The target is a GntR family transcriptional regulator from Micrococcales, possibly just one domain of it: MSTQISVDLEAATAPYEQIRSQIAALINLGELAPGNRLPTVRALATDLGVAAGTVARAYKELEAEGLISSRRRAGTVVSERPGSADT

The starting binder is a nanobody: QVQLVESGGGLVQAEGSLRLSCLVSGDAARYNNMGWYRQAPGKQREFVARILPGGTTYYADSVRGRFTISKDNSKKTLYLQMGSLQPEDTAVYYCRLDSLLSYWGQGTQVTVSS

A model of the two together, with the target as the first chain:
């Protein structure tokens, strides 16, 4: 199963929010499974044609929502318990 | 960035066996879905097999029972063991890794002669 997102630099929605919302949707639909590793910030930024800081902000917000987590060995991965309101 | 390098293709007789390898940069094979696809001359690239990080496997109907996908995370290698090969299995075989981005290898030619 293939996973894709895109950014429209001319849209009213900020690029980081476009990235955040699309990744969140893929996680919630099960297209990105718990334990799956996301690309590095640099790799995704290069592919989308945006600044690395834009992707980093999206990842930080997804982590704050509990949808992804940083792990020493694994990098950034989809959380095992997505969507938890409180931890 | 993920790099994938296939090897192990070649010419083999019908009913023969062949083992394809895909060297995966870093530890990406441990954490992402991986798979094999193939493209025969004049046809679209088609799914062959997939393995999830947890080890669950999926196969196209045309290869089920004859092909086995596996991986060795310590060697950073994805495998496709192909048995009972037939001329219709002739194709370029591609290694694929699925993350938020999809990564492809360069492909390795498999030719099955009668």
């Amino acid at each position: 199963m293939s996973t894709q997102i895109s950014v429209d630099l001319e849209a009213a929605t900020a690029p980081y929010e476009q990235i955040r919302s699309q990744i969140a949707a893929l996680i919630n639909l099960g297209e990105l499974a718990p334990g799956n590793r996301l690309p590095t910030v640099r790799a995704l930024a290069t592919d989308l044609g945006v600044a690395a800081g834009t992707v980093a902000r999206a990842y930080k917000e997804l982590e704050a929502e509990g949808l992804i987590s940083s792990r020493r060995r694994a990098g950034t991965v989809v959380s095992e318990r997505p969507g938890s309101a409180d931890t | 960035q993920v790099q994938l390098v296939e090897s192990g293709g070649g010419l083999v007789q019908a009913e023969g066996s062949l083992r394809l390898s895909c060297l995966v940069s870093g530890d990406a094979a441990r954490y992402n879905n991986m798979g094999w696809y193939r493209q025969a001359p004049g046809k679209q690239r088609e799914f062959v097999a997939r393995i999830l990080p947890g080890g669950t496997t999926y196969y196209a109907d045309s290869v089920r029972g004859r092909f086995t996908i596996s991986k060795d995370n310590s060697k950073k290698t994805l495998y496709l063991q192909m048995g009972s090969l037939q001329p219709e299995d002739t194709a370029v075989y591609y290694c694929r890794l699925d993350s938020l981005l999809s990564y492809w290898g360069q492909g390795t030619q498999v030719t099955v002669s009668s």

The nanobody starts out against a loop of the target that includes R37 and P39. From CDR1, the binder's D27 forms a salt bridge with R37, while its Y31 and N32 hydrogen-bond to that arginine's backbone. From CDR3, L100 and L101 cover a greasy patch around the target's P39 and L44. Numbering runs sequentially along each chain, with no antibody scheme.

All the structures and binding outcomes here come from a model, and none is measured. Every mutation is in the binder, and each mutant is compared with the parent, the best design so far. Its mutations are kept only if it comes out ahead.

## R50H and L100F

R50, in CDR2, has no steady contact, while L100 nestles among the target's I5, I23, P39 and L44. What do R50H and L100F do to predicted affinity?

They lower it, and the model finds no convincing pose. A rigid ring may fit the hydrophobic pocket less well than leucine, though R50H could share the blame.

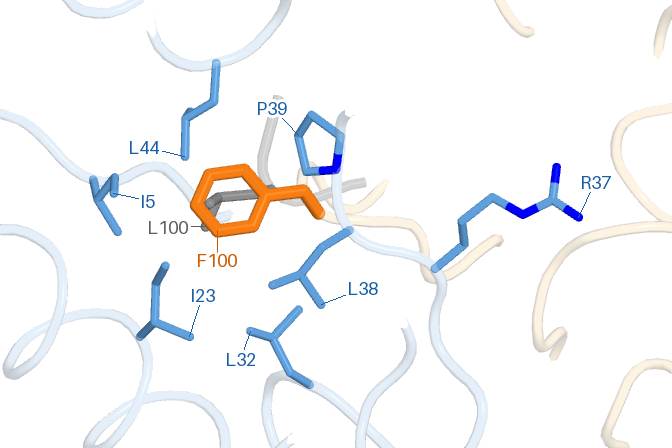
L100F near the target's I5, I23, P39 and L44, with the old side chain gray, the new one orange and target residues blue. These views use one predicted model apiece and draw its polar contacts as dashes; the discussion ignores those that don't recur across predictions.

## L52Y and S102I

L52 makes no lasting contact, and S102 only grazes the target's S2. Do L52Y and S102I compromise binding?

No, the prediction improves, and this becomes the parent. Y52 still has no steady partner, but I102 makes a backbone-to-backbone hydrogen bond with S2. Isoleucine favors an extended backbone, which may help CDR3 pair with the target's N-terminus, though this mutant cannot divide the credit.

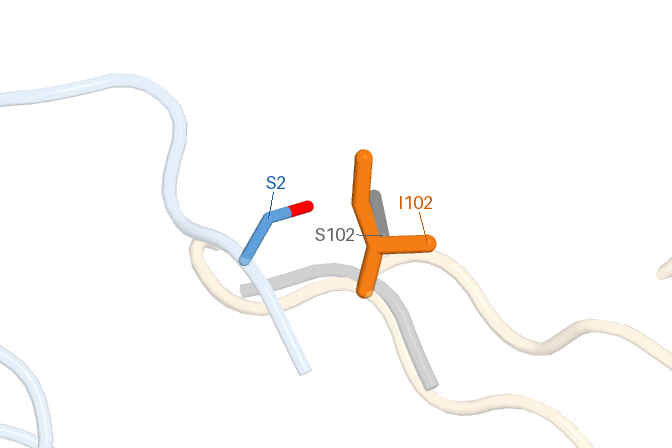
S102I beside the target's S2.

## L100W

In this parent, L100 fills its pocket and also bonds backbone to backbone with the target's Q4. Does L100W weaken or strengthen the association?

It is predicted to weaken it greatly, leaving no reliable pose. Tryptophan is probably too bulky for a pocket that suits leucine.

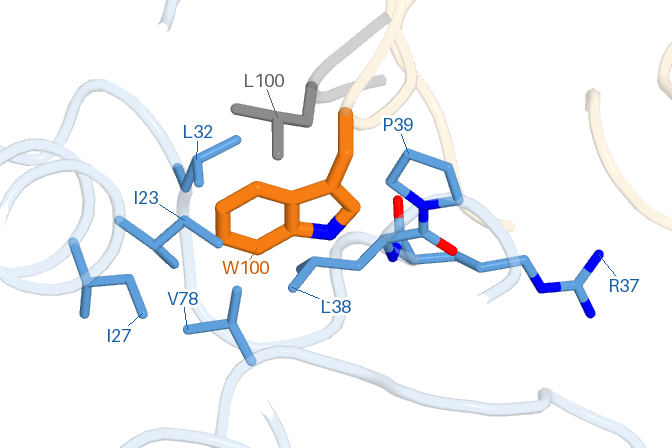
L100W laid onto the parent's pose, near the target's I23, L32 and P39.

## Y31F and I102L

Y31 lies against the target's R37 and A74, with a backbone hydrogen bond to N36, and I102 pairs with S2. What should Y31F and I102L mean for target engagement?

Probably little change, so the parent stays. F31 keeps the tyrosine's contacts, suggesting the hydroxyl is dispensable. L102 touches S2 without the backbone bond, and the binder's L101 and Y103 lose contact with the target's M1.

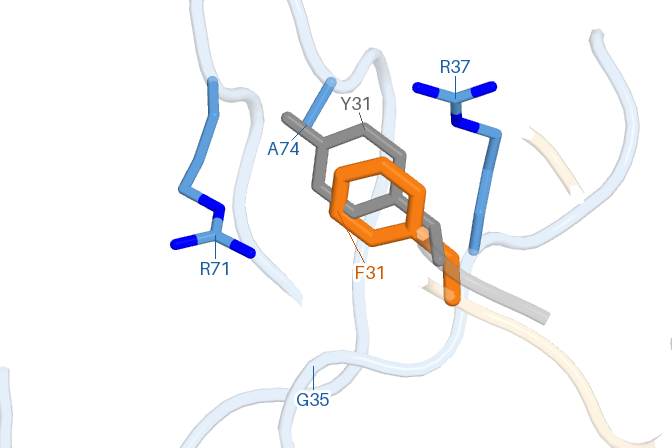
Y31F beside the target's R37 and A74.

## Y103I

Y103 rests against the target's M1. Is Y103I beneficial, detrimental or neutral?

Strongly detrimental, by prediction, with no trustworthy pose. A broad ring may cradle methionine better, or help shape CDR3. That contact alone hardly explains so large a loss.

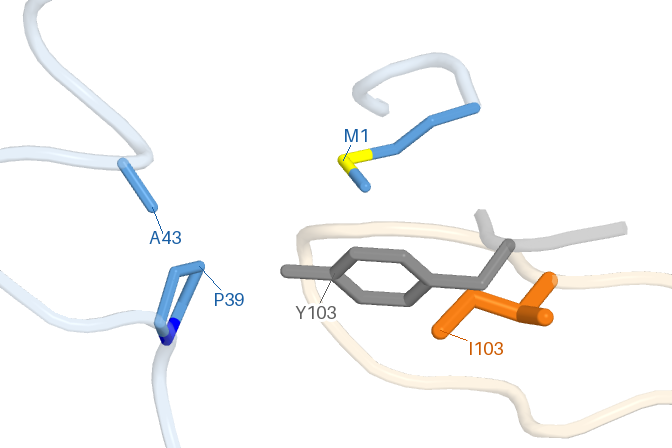
Y103I near the target's M1, P39 and A43.

## L101Y

L101 touches the target's M1, T3, P39, A43, L44 and D47. What does L101Y do to computed affinity?

It raises it sharply, giving a new parent. Y101 keeps most of those contacts and hydrogen-bonds to D47. Tyrosine seems suited to a greasy patch with an acid at its rim, offering a ring to one and a hydroxyl to the other.

Elsewhere, the binder's N33 gains hydrogen bonds to the target's N36 and E31 backbone, and Y52 settles against the target's A33. The binder's N32 loses its bond to R37.

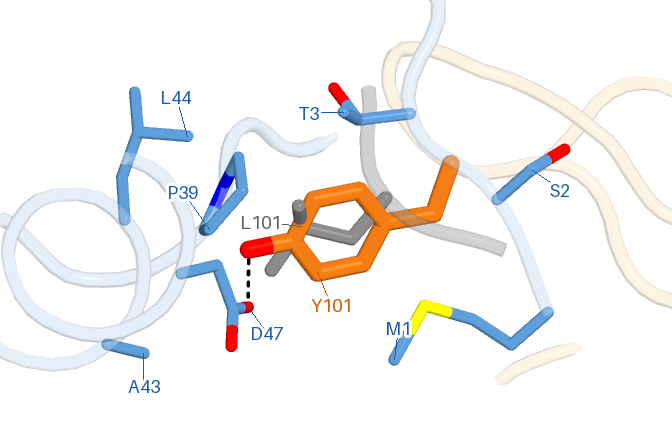
L101Y among the target's M1, T3, P39, L44 and D47.

## Y101F

Y101F removes just the hydroxyl that bonds to the target's D47. Does it compromise binding?

Yes, severely in the model, which can no longer place the binder with confidence. The smaller leucine managed without that bond, but a ring beside D47 apparently needs its polar tip.

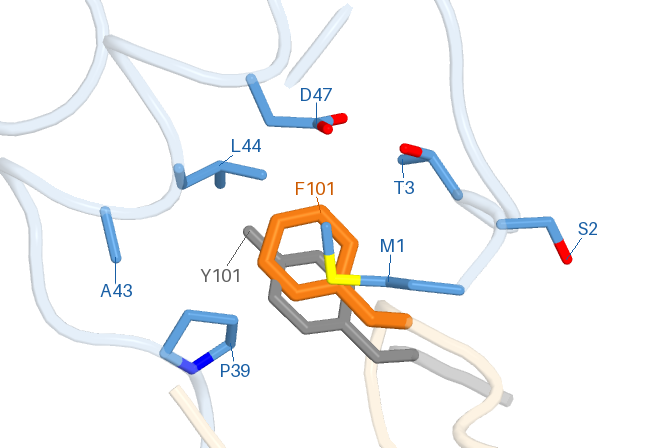
Y101F near the target's P39, L44 and D47.

## Y31F and P53R

Y31 lies along the target's R37 and A74, now pairing with R37's backbone, and P53 sits against the target's G35. Do Y31F and P53R weaken or strengthen the association?

The pair is expected to weaken it greatly, and no clear pose emerges. Y31F was tolerated in an earlier mutant, so suspicion falls on P53R, which trades a compact, loop-stiffening residue for a long, charged one.

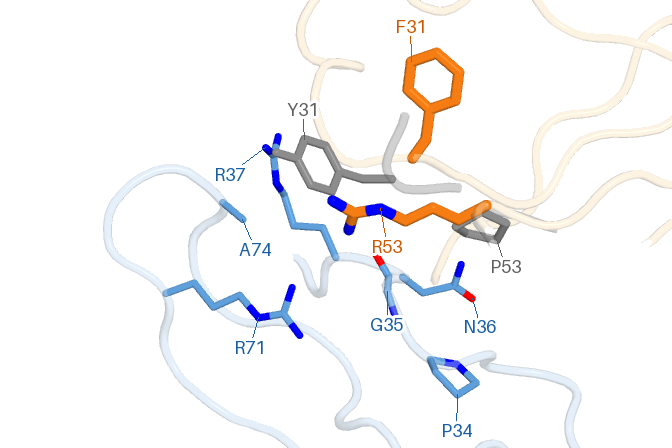
P53R and Y31F laid onto the parent's pose, near the target's G35, R37 and A74.

## Y31L

Y31L replaces the ring lying against the target's R37 and A74 with a branched side chain. What follows for engagement?

It is probably far weaker, with the pose left uncertain. Since phenylalanine kept these contacts, the likely requirement is a flat aromatic face against the arginine.

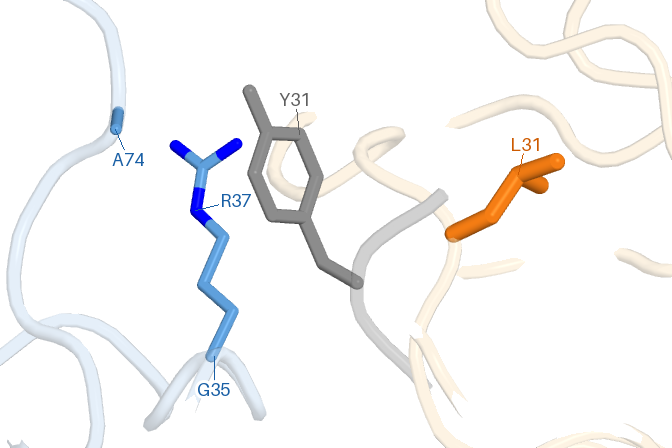
Y31L beside the target's R37 and A74.

## P53F and Y103L

P53 meets the target's G35, and Y103 its M1. Are P53F and Y103L beneficial, detrimental or neutral?

Together they are predicted to be very detrimental, and the model settles on no pose. Either could be responsible: phenylalanine may crowd the target's loop, while leucine, like isoleucine before it, removes the ring at 103.

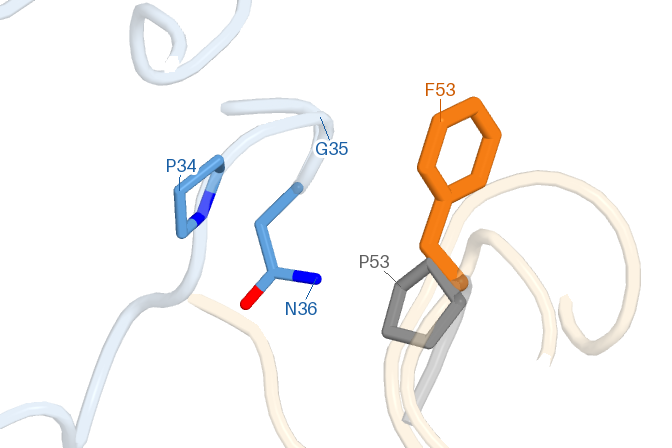
P53F near the target's P34, G35 and N36.

## D27N and I102P

D27 forms the salt bridge with the target's R37, while I102 pairs with S2 and leans on Q4. What do D27N and I102P do to modelled affinity?

They lower it steeply, with no dependable pose. Asparagine lacks the charge for a salt bridge, and proline lacks the backbone NH used in strand pairing. Either loss might be enough.

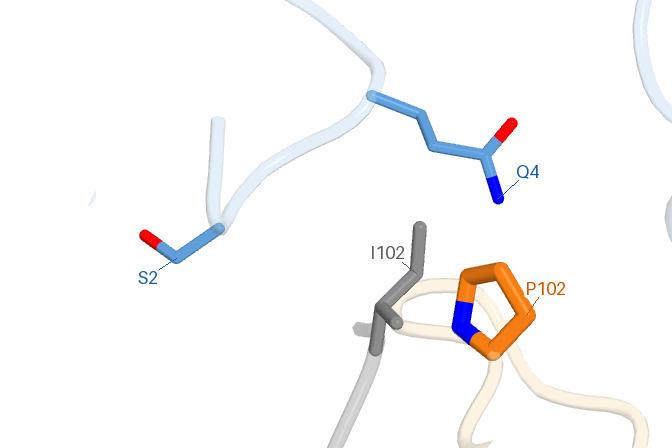
I102P beside the target's S2 and Q4.

## Y31N and I102H

Y31 covers the target's R37 and A74, and I102 runs alongside S2 and Q4. Do Y31N and I102H compromise binding?

Yes, the prediction is far worse and the placement doubtful. Losing the ring at 31 could explain it, as with Y31L, so histidine's own effect is unclear.

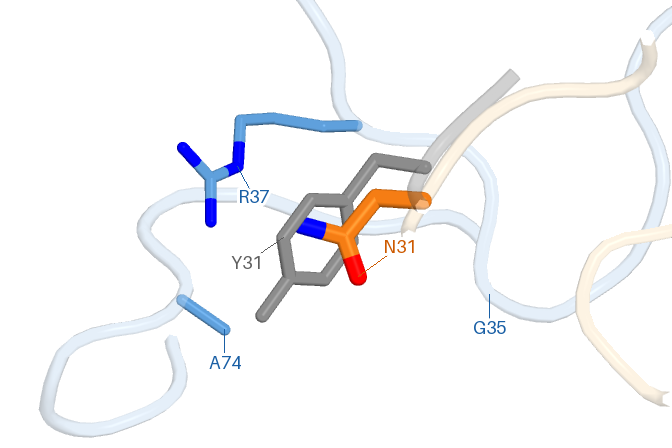
Y31N near the target's G35, R37 and A74.

## I102S

I102S restores the original serine next to the target's S2 and Q4. Does it weaken or strengthen the association?

It greatly weakens the computed association, and no firm pose remains. Serine can make the same backbone bond in principle, so the side chain evidently matters. A larger aliphatic group probably helps by resting on Q4 and steadying the strand.

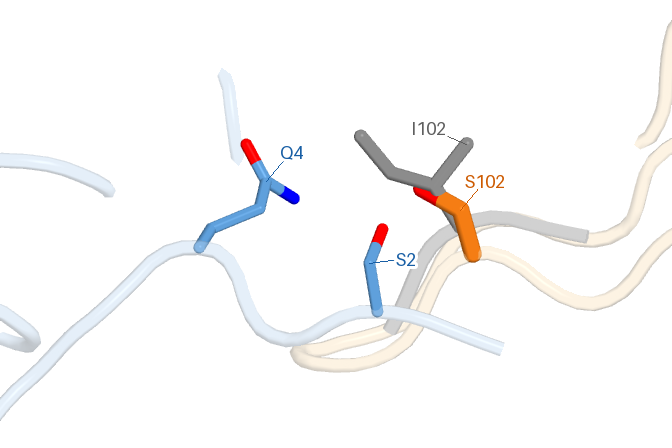
I102S beside the target's S2 and Q4.

## S99A

S99 has a backbone hydrogen bond with the target's Q4 and sits against N36. What should S99A mean for engagement?

Probably a large loss, with no credible pose. The contacts do not readily explain this, since alanine keeps the backbone and is similar in size. The hydroxyl may help organize CDR3.

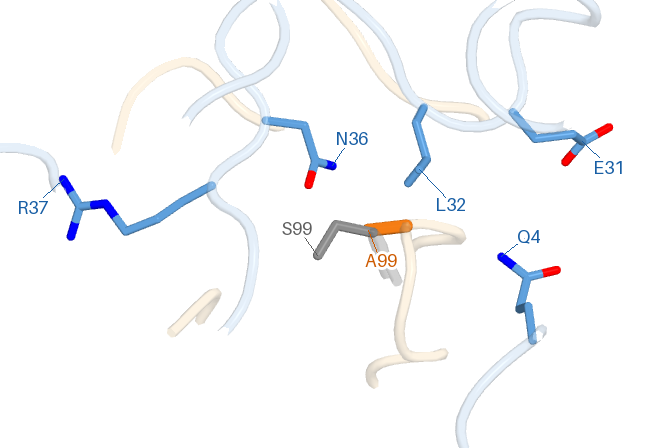
S99A near the target's Q4, N36 and R37.

## D27F and L100I

D27 pairs with the target's R37, and L100 is enclosed by I5, I23, L32, P39 and L44. Are D27F and L100I beneficial, detrimental or neutral?

Highly detrimental in the model, which cannot dock this mutant convincingly. Phenylalanine cannot form the salt bridge, and isoleucine branches closer to the backbone, perhaps misfitting the pocket. Their effects cannot be separated.

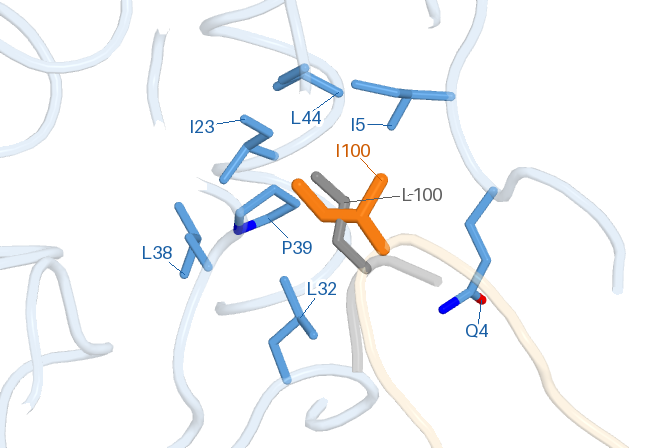
L100I among the target's I5, I23, L32, P39 and L44.

## A28D and A29I

Neither of these CDR1 alanines has steady contact with the target. What do A28D and A29I do to predicted affinity?

They raise it, and the mutant becomes the parent. D28 just brushes the target's R37, I29 makes no lasting contact, and L100 loses touch with the target's I23. Extra negative charge near R37 or a better-shaped CDR1 might help, but the contacts explain little.

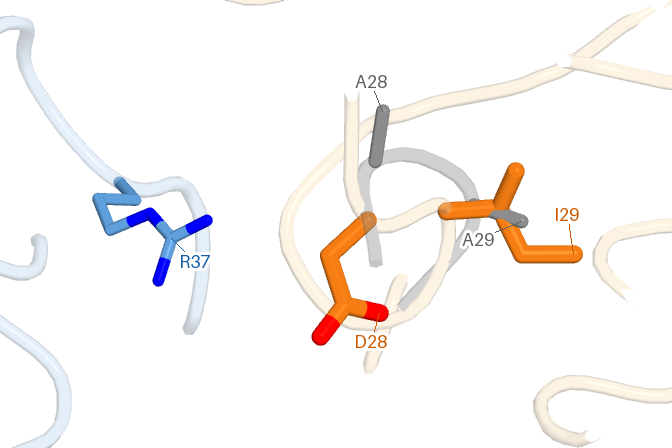
A28D and A29I with the target's R37.

## N33R and S99Y

The binder's N33 hydrogen-bonds to the target's N36 and E31 backbone, and S99 lies against Q4 and N36. Do N33R and S99Y compromise binding?

Yes, heavily by prediction, leaving the pose unresolved. Both put large side chains where small polar ones fit closely, so crowding by either is plausible.

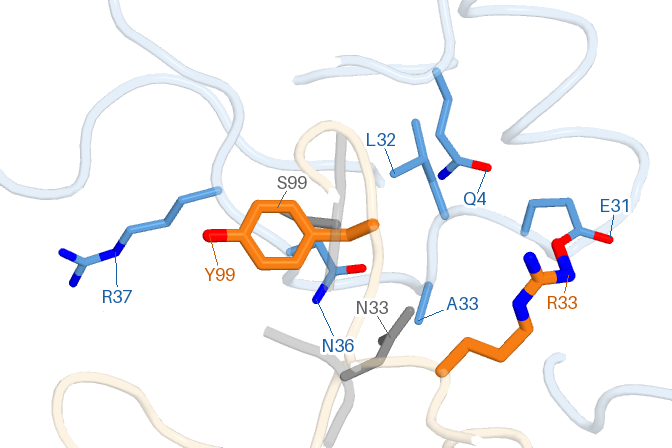
S99Y and N33R near the target's Q4, E31 and N36.

## D27H and D98E

D27 holds the salt bridge with the target's R37, while D98 only skims the target's E31 and N36. Do D27H and D98E weaken or strengthen the association?

They are expected to weaken it greatly, with no well-defined pose. Histidine gives up the negative charge facing R37, and the longer glutamate may bring its charge nearer the target's E31. Either or both could hurt.

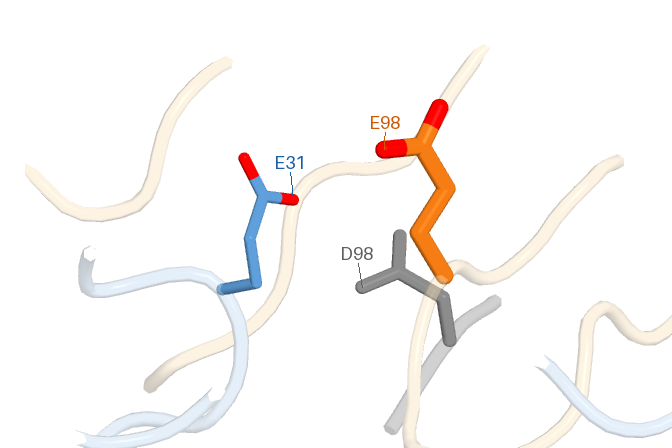
D98E beside the target's E31.

## What the target wants

The best design carries A28D, A29I, L52Y, L101Y and S102I. It is predicted to bind far better than the start, with a confidently modelled interface: QVQLVESGGGLVQAEGSLRLSCLVSGDDIRYNNMGWYRQAPGKQREFVARIYPGGTTYYADSVRGRFTISKDNSKKTLYLQMGSLQPEDTAVYYCRLDSLYIYWGQGTQVTVSS

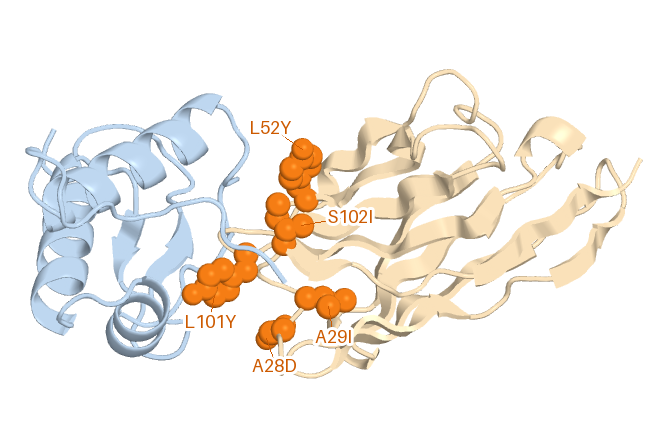
The final complex, with the target pale blue, the binder pale orange and the side chains that differ from the start as orange spheres.

The predictions favor a CDR3 that runs alongside the target's N-terminus, making backbone bonds with S2 and Q4. That stretch does best with serine at 99, leucine at 100 in the hydrophobic pocket, tyrosine at 101 to reach the target's D47, a sizeable aliphatic residue such as isoleucine at 102, and tyrosine at 103 against the target's M1.

Around the target's R37, they favor an aromatic ring at binder position 31 and an acid at 27. The binder's N33, Y52 and P53 meet the target's loop just before R37. Support for these three and for D27 is less direct, since none was mutated alone, and the same goes for D28 and I29.

The predictions argue against bulky rings at 100, a ring without its hydroxyl at 101, and aliphatic replacements for the tyrosines at 31 and 103. Even small trims, such as alanine at 99 or serine at 102, are predicted to be costly.